Scientist: The target is bacterial 6-carboxy-5,6,7,8-tetrahydropterin synthase: MYYVKKRLEISASHQLHLSYESKCENLHGHNWIITVYCRAKDLNRDGMVIDFSVIKNVIKEKFDHKNLNDILPFNPTAENMARWICEQIPRCYKVEVQESENNTACYEED

The starting design is an antibody Fv: VH: QVQLVQSGAEVKKPGASVKVSCKAFGYTSIDPYMHWVRQAPGQGLEWVGWINTLKGRTNYAQKFQGRVTMTRDTSISTAYMELSRLRSDDTAVYYCARIILGEGLTIIWGQGTMVTVSS VL: DIQMTQSPSSVSASVGDRVTIACRASESIGIVLNWYQQRPGKAPQLLIYAASKLQSGVPSRFSGSGSGTDFTLTINSLQPEDFATYYCQQINYDSWTFGGGTKLEIK

Predicted structure:
């Protein structure tokens, strides 16, 4: 099994709608650190699991400098972002989304 | 312009299977989920499940577990829903539907496929 | 699983009336709530997403409000083409859930 990962940073804003009152119910921005983990048993014809530029383009084109509420169909929590990104990238099995230095969410496929 | 075009109406006997197709046109970027929703005559909308057309992962409503199989053929941009061991209460219009993301949200629906199960 | 309860199940109204349709979620869903119009023999058409945002091309007489568990669709100055069935919908990764529908009939 071959494994690769790519870490990148984006700037995006979001607003959460929660069952309780919170500061997260106001629009605010973060620098998000996203780490994408991909794997394959067999490499492609160029000897790669996946081209790292594919990962970059999916994430940068969809999220960088965006309001996540305009581009996600659901409450844009770090958890939902992690799963959304994982479902968009071929051969991806795990995504970590760091919304701040101390707060990281992870989605991993079984 | 994105469009979903479904296969034609089907008449089946109880115990048979039916396979409905849904072909996507006009995509330049792919939202990977294709949803299936059915509506029996005079009834409300009932979610059947989804397939991630990029990765092949599926999730089915519990009511349909063991009877429904969703597949796709990425080379022709087509998703399929197969329902087996049909009974008369499976008579419904079956829709495919897809979320389109951009500046805002859109959900597009196929025209529907009538499946009639009768003896 | 989240349950969506829609009321009333039917309403009778005249052209020009204001109509309000309610949808209640069994637990808080934030604003992740859509409204559809379905005319007989047609696929559902999205009217409102994110509880209150009008889909492109939808007349301004339609409006949505609410958050958490309680949501409303309002049609101001009802038109002949508005006689249809209306559904609310909650979406998440695992499933879609629809309300039972509200049939809007001419009085």
């Amino acid at each position: 099994m071959y494994y690769v990962k790519k870490r990148l940073e984006i700037s995006a804003s979001h607003q959460l709608h929660l069952s309780y009152e919170s500061k997260c119910e106001n629009l605010h921005g973060h620098n998000w650190i996203i780490t994408v983990y991909c794997r394959a048993k067999d490499l492609n014809r160029d000897g790669m699991v996946i081209d790292f530029s594919v990962i970059k383009n999916v994430i940068k084109e969809k999220f960088d400098h965006k309001n996540l509420n305009d581009i996600l169909p659901f409450n844009p929590t770090a958890e939902n972002m992690a799963r959304w990104i994982c479902e968009q990238i071929p051969r991806c099995y795990k995504v970590e989304v760091q919304e701040s230095e101390n707060n990281t969410a992870c989605y991993e496929e079984d | 312009q994105v469009q979903l075009v479904q296969s034609g109406a089907e008449v089946k006997k109880p115990g048979a299977s039916v396979k409905v197709s849904c072909k996507a046109f006009g995509y330049t970027s792919i939202d990977p989920y294709m949803h299936w929703v059915r509506q029996a005559p005079g009834q409300g909308l009932e979610w059947v499940g989804w397939i991630n057309t990029l990765k092949g992962r599926t999730n089915y409503a519990q009511k349909f577990q063991g009877r429904v199989t969703m597949t796709r053929d990425t080379s022709i941009s087509t998703a399929y829903m197969e329902l087996s061991r049909l009974r008369s209460d499976d008579t419904a219009v079956y829709y495919c539907a897809r979320i389109i993301l951009g500046e805002g949200l859109t959900i597009i629906w196929g025209q529907g496929t009538m499946v009639t199960v009768s003896s | 699983d989240i349950q969506m309860t829609q009321s009333p199940s039917s309403v009778s109204a005249s052209v020009g009336d204001r109509v309000t349709i309610a949808c209640r979620a069994s637990e808080s869903i934030g604003i992740v709530l859509n409204w559809y119009q379905q005319r007989p023999g047609k696929a559902p058409q999205l009217l409102i997403y994110a509880a209150s945002k009008l889909q492109s091309g939808v007349p301004s007489r339609f409006s949505g409000s609410g958050s958490g568990t309680d949501f409303t669709l309002t049609i101001n100055s009802l038109q002949p083409e508005d006689f249809a069935t209306y559904y609310c919908q909650q979406i998440n990764y695992d499933s879609w859930t629809f309300g039972g529908g509200t049939k809007l009939e001419i009085k």

How does it sit?

Colleague: The structures here are predicted, and each verdict on binding is computed from them, not measured. Numbering is sequential along each chain.

Heavy CDR2 gathers around target Glu87. Heavy Asn52 hydrogen-bonds to it, heavy Arg57 forms a salt bridge with it, and heavy Lys55 pairs with target Glu109. Heavy CDR3 meets target Asp70, Pro73 and Trp84. Light CDR3 lies against target Phe74, Asn80, Arg83 and Trp84, while light CDR1 reaches the loop carrying target His17. This is our template until a design beats it.

Scientist: Is heavy N52S a stronger or weaker binder than the template?

Colleague: Neither; it is predicted to be about on par. Asparagine hydrogen-bonds to both the backbone and side chain of target Glu87. Serine keeps only the side-chain bond, so the backbone bond seems dispensable.

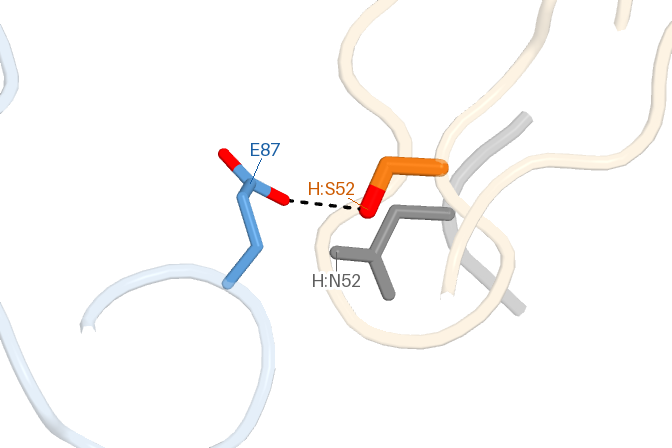
Heavy N52S beside target Glu87, with the old side chain gray, the new one orange and the target blue. The close-ups each come from a single predicted structure, whose polar contacts are dashed; the description keeps to bonds found in a majority of the models.

Scientist: Is binding enhanced by heavy D31S and N52Y with light S28Y?

Colleague: No, predicted binding is diminished. Light Tyr28 extends contact from target Ser19 to His17 and Leu18, and heavy position 31 still just grazes target Trp84. Heavy Tyr52 rests on target Glu87 and hydrogen-bonds to Glu109 instead. Meanwhile, heavy Lys55 loses its bonds to the backbone of target Cys86 and Cys92, and heavy Arg57 loses its salt bridge. The bulky ring may be displacing its neighbours.

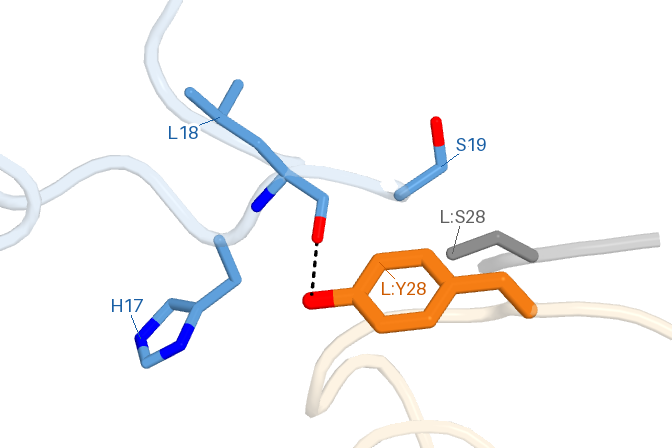
Light S28Y with target His17, Leu18 and Ser19.

Scientist: Is binding diminished with heavy L54T, K55Y and L101F?

Colleague: Yes, sharply in the prediction, and no reliable pose emerges. In the template, heavy Leu54 covers target Pro90, heavy Leu101 meets target Trp84, and heavy Lys55 supplies hydrogen bonds and a salt bridge. Tyrosine cannot replace that charge, but the blame cannot be assigned to one substitution.

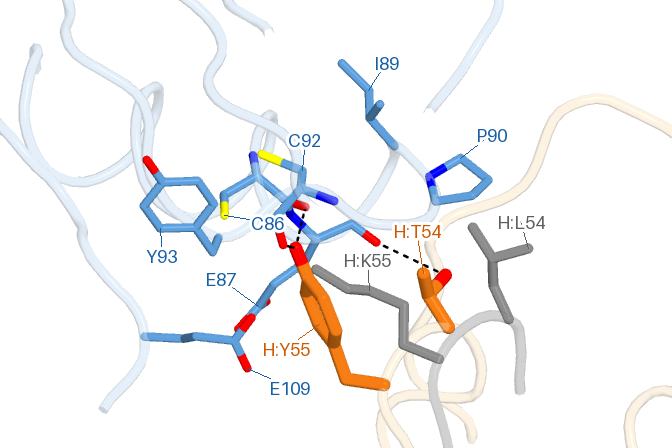
Heavy K55Y and L54T near target Cys86, Glu87, Pro90, Cys92 and Glu109.

Scientist: Would heavy L101F and G104N with light I31Y bind better or worse?

Colleague: Neither; binding is expected to be about the same. Heavy Phe101 reaches beyond target Trp84 to Ile71 and Pro73, but heavy Asn104 loses glycine's backbone hydrogen bond with target Asp70. Light Tyr31 leans on target His17, as isoleucine does. Gain and loss may cancel.

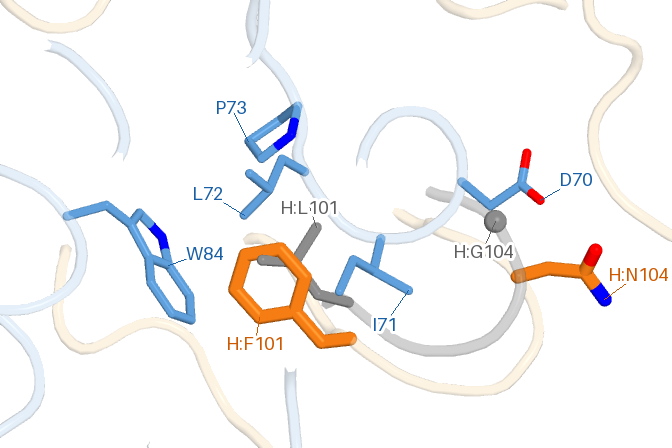
Heavy L101F and G104N with target Asp70, Ile71, Pro73 and Trp84.

Scientist: Does light I31T alone make a stronger or weaker binder?

Colleague: Neither, as modelled. Nonpolar contact with target His17 becomes a hydrogen bond, apparently an even trade against a ring suited to either.

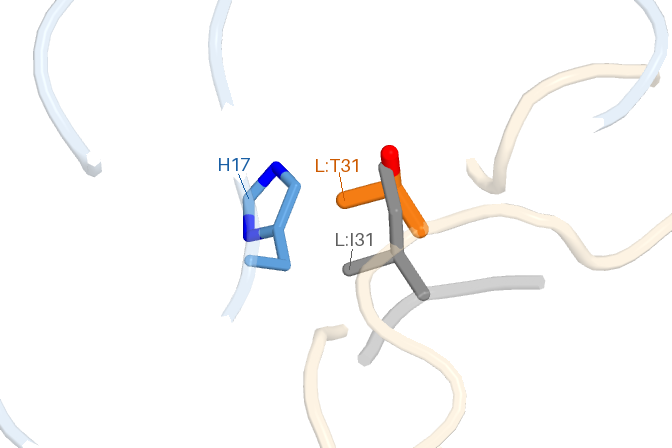
Light I31T beside target His17.

Scientist: Does heavy G104R with light G30H and D94N enhance binding?

Colleague: No, computed binding is essentially unaltered. Light His30 settles against target His17, which glycine hardly reaches, and heavy Leu54 picks up target Gln88. Heavy Arg104 gives up the backbone bond to target Asp70, and neutral light Asn94 gives up a salt bridge with target Arg83. Those links seem either minor or compensated.

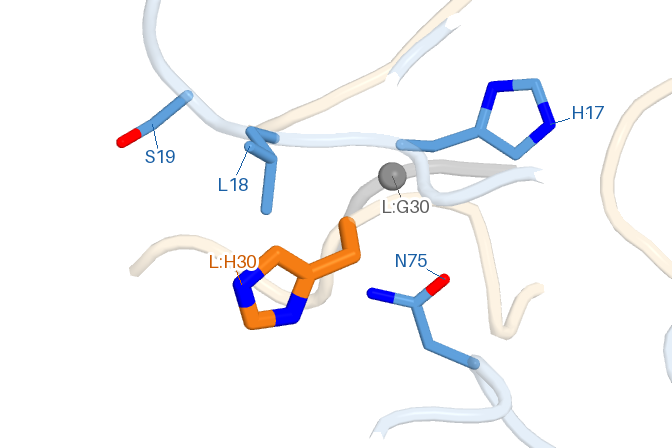
Light G30H with target His17, Leu18, Ser19 and Asn75.

Scientist: Is binding diminished by light Y93H?

Colleague: No; it is predicted to be enhanced, and this design becomes the template. Histidine keeps tyrosine's place against target Phe74, Asn80, Arg83 and Trp84, retaining the hydrogen bond to the backbone of Asn80 but not Trp84. Heavy Leu54 also gains target Gln88. The smaller ring may fit more comfortably, though the contacts leave the cause unclear.

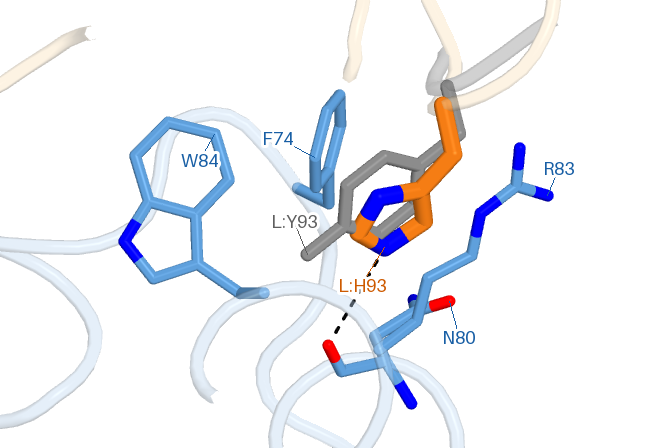
Light Y93H among target Phe74, Asn80, Arg83 and Trp84.

Scientist: Would the design with heavy I30T and L54N plus light S28Y bind the target better or worse than the template?

Colleague: Neither; the prediction is about the same. Light Tyr28 hydrogen-bonds to the backbone of target His17, Leu18 and Ser19, a loop serine only skims. However, heavy Thr30 loses a backbone hydrogen bond to target Lys62, and heavy Asn54 loses leucine's close fit against target Gln88 and Pro90. The light-chain gains may offset the heavy-chain losses.

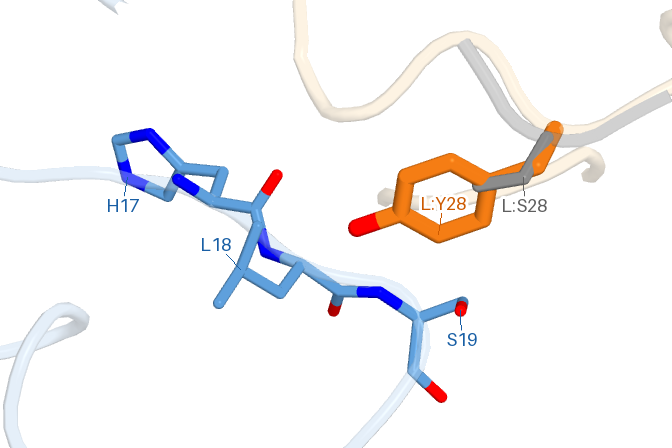
Light S28Y beside target His17, Leu18 and Ser19.

Scientist: Is the design with heavy L54D and R57K plus light G30R stronger or weaker?

Colleague: Far weaker by prediction, with no dependable placement. The template's heavy Leu54 lies on target Gln88 and Pro90, its heavy Arg57 bridges target Glu87 and Glu109, and its light Gly30 brushes target His17. Aspartate would remove nonpolar surface and add negative charge near those glutamates, a plausible but unisolated cause.

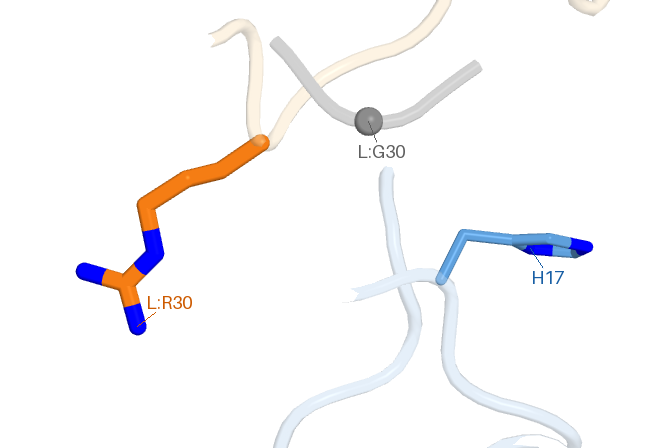
Light G30R near target His17, laid onto the template's pose.

Scientist: Is binding enhanced by heavy P32Q and R57E with light I31N?

Colleague: No, modelled binding is diminished. Heavy Gln32 keeps proline's contact with target Gln88, and light Asn31 adds a hydrogen bond to target His17. The likeliest culprit is heavy Glu57, which forfeits arginine's salt bridges and puts a like charge beside target Glu109.

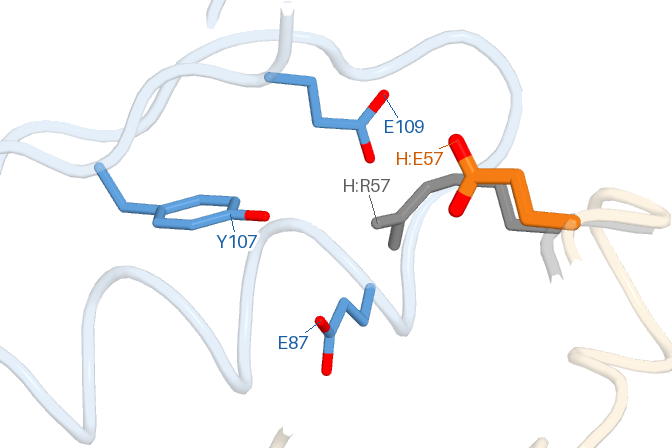
Heavy R57E with target Glu87, Tyr107 and Glu109.

Scientist: Do heavy P32L and N52R with light H93Q diminish binding?

Colleague: Yes, the predicted drop is large. They replace the heavy proline on target Gln88, the heavy asparagine bonded to target Glu87, and the light histidine beside target Trp84. The new pose is too uncertain to show which matters.

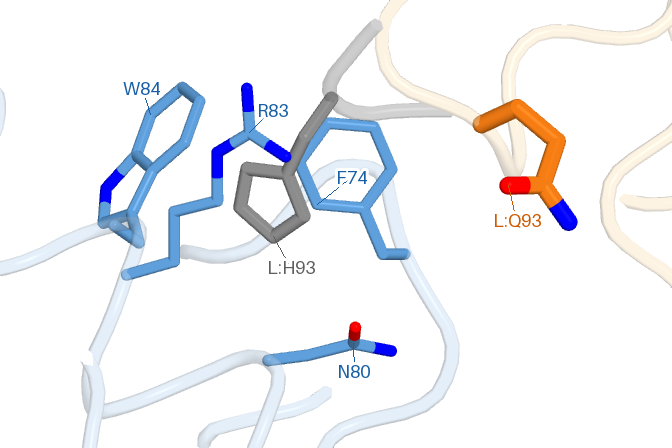
Light H93Q laid onto the template's pose, with target Phe74, Asn80, Arg83 and Trp84.

Scientist: Would heavy P32K and I99V with light H93L bind better or worse?

Colleague: Better in the prediction, so all three enter the template. Heavy Lys32 stays against target Gln88 and adds a hydrogen bond through its own backbone. Heavy Val99 sits on target Pro73, which isoleucine only grazes. Light Leu93 keeps histidine's neighbours without the bond to target Asn80, suggesting nonpolar bulk suffices there. Heavy Ile30 also settles onto target Lys62 and Trp84. This design alone cannot divide the credit.

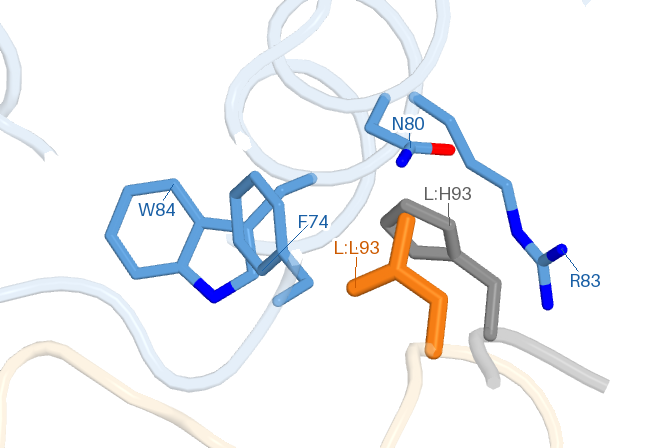
Light H93L among target Phe74, Asn80, Arg83 and Trp84.

Scientist: Is heavy E103D stronger or weaker?

Colleague: Neither; its expected binding matches the template's. Both acids make only glancing contact with target Ile71, so shortening the side chain while keeping its charge seems to matter little.

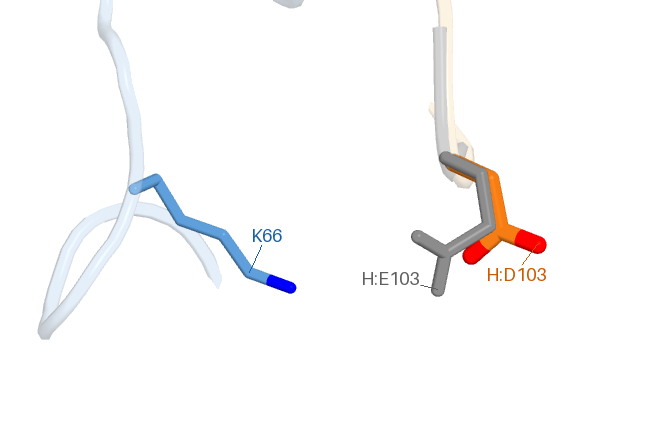
Heavy E103D near target Lys66.

Scientist: Do heavy D31L, L54E and K55G enhance binding?

Colleague: No, computed binding is greatly diminished, and the pose is unresolved. In the template, heavy Asp31 hydrogen-bonds to target Trp84, heavy Leu54 spans target Gln88, Ile89 and Pro90, and heavy Lys55 ties together target Cys86, Cys92 and Glu109. Removing lysine while adding an acid probably suits this acidic patch poorly, though losing the aspartate could contribute.

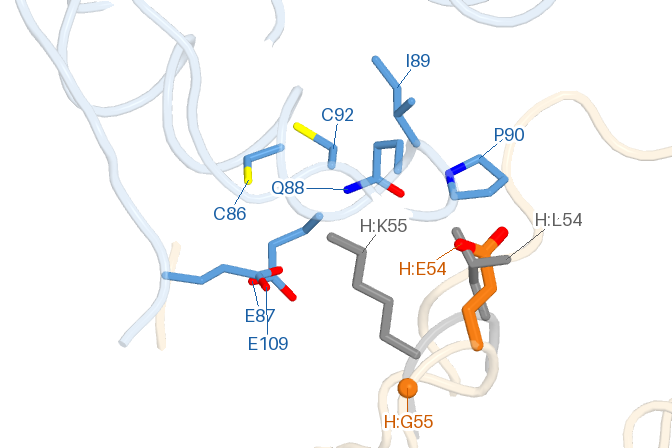
Heavy L54E and K55G laid onto the template's pose, near target Cys86, Glu87, Pro90, Cys92 and Glu109.

Scientist: Is binding diminished with heavy T53V and L101I plus light I31T?

Colleague: No; predicted binding is enhanced, and these join the template. Heavy Ile101 keeps leucine's contact with target Trp84, adds Ile71, and hydrogen-bonds through its backbone to target Lys62. Heavy position 53 stays without a consistent partner, and light Thr31 loosens contact with target His17. Isoleucine's fit against nonpolar helix residues is the likeliest explanation, since light I31T alone is neutral in the starting design, but an indirect effect of heavy Val53 remains possible.

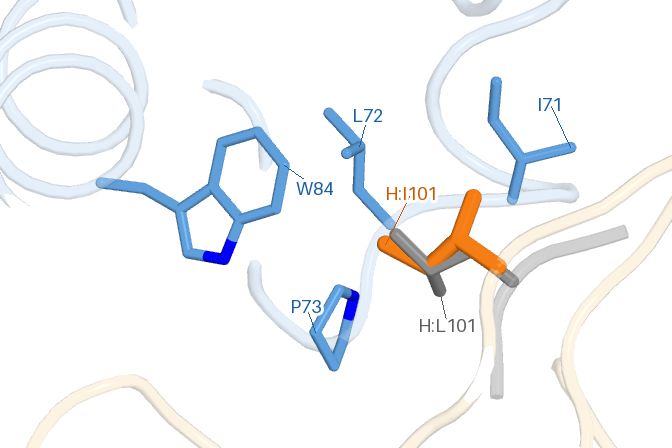
Heavy L101I with target Ile71, Leu72, Pro73 and Trp84.

Scientist: Would heavy K32P bind better or worse?

Colleague: Far worse, by prediction, so lysine stays. Proline touches target Glu87 and Gln88 but loses the backbone hydrogen bond to Gln88. Heavy Ile30 also leaves target Val58, and heavy Leu54 leaves target Ile89. Proline lacks an amide hydrogen and restricts the backbone, so in this template the position may matter more for backbone bonding and loop shape than for charge.

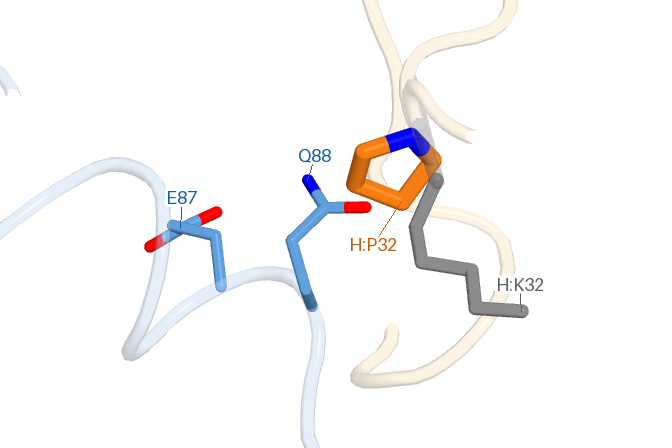
Heavy K32P beside target Glu87 and Gln88.

Scientist: Which design is best overall?

Colleague: The one carrying heavy P32K, T53V, I99V and L101I with light I31T and Y93L, predicted to bind far better than the start: VH: QVQLVQSGAEVKKPGASVKVSCKAFGYTSIDKYMHWVRQAPGQGLEWVGWINVLKGRTNYAQKFQGRVTMTRDTSISTAYMELSRLRSDDTAVYYCARVIIGEGLTIIWGQGTMVTVSS VL: DIQMTQSPSSVSASVGDRVTIACRASESIGTVLNWYQQRPGKAPQLLIYAASKLQSGVPSRFSGSGSGTDFTLTINSLQPEDFATYYCQQINLDSWTFGGGTKLEIK

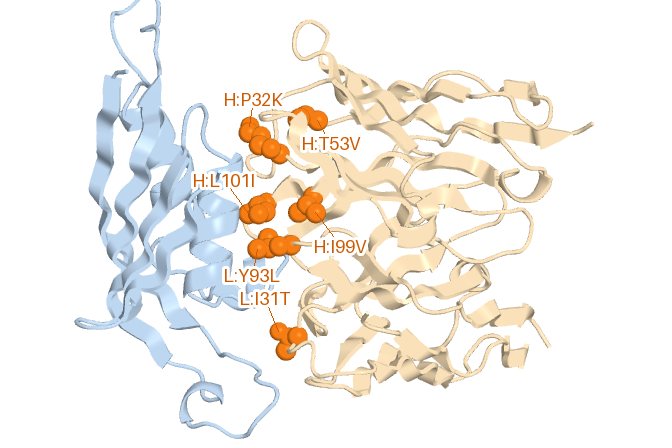
The final complex, with the target pale blue, the binder pale orange and side chains differing from the start as orange spheres.

Scientist: What does this target want from a binder?

Colleague: The predictions favor positive charge at heavy 55 and 57, facing target Glu87 and Glu109, with a small hydrogen-bonding residue at heavy 52 and leucine at heavy 54 over target Pro90. Around target Ile71, Pro73, Phe74 and Trp84, they favor branched nonpolar side chains: heavy Val99 and Ile101, and light Leu93. Heavy 32 does best as lysine, its backbone bonded to target Gln88. Extra light CDR1 contacts near target His17 bring no clear gain.

They argue against proline at heavy 32 and, less certainly because the substitutions come in groups, against bulk at heavy 52, acids at heavy 54 or 57, and removing heavy Lys55.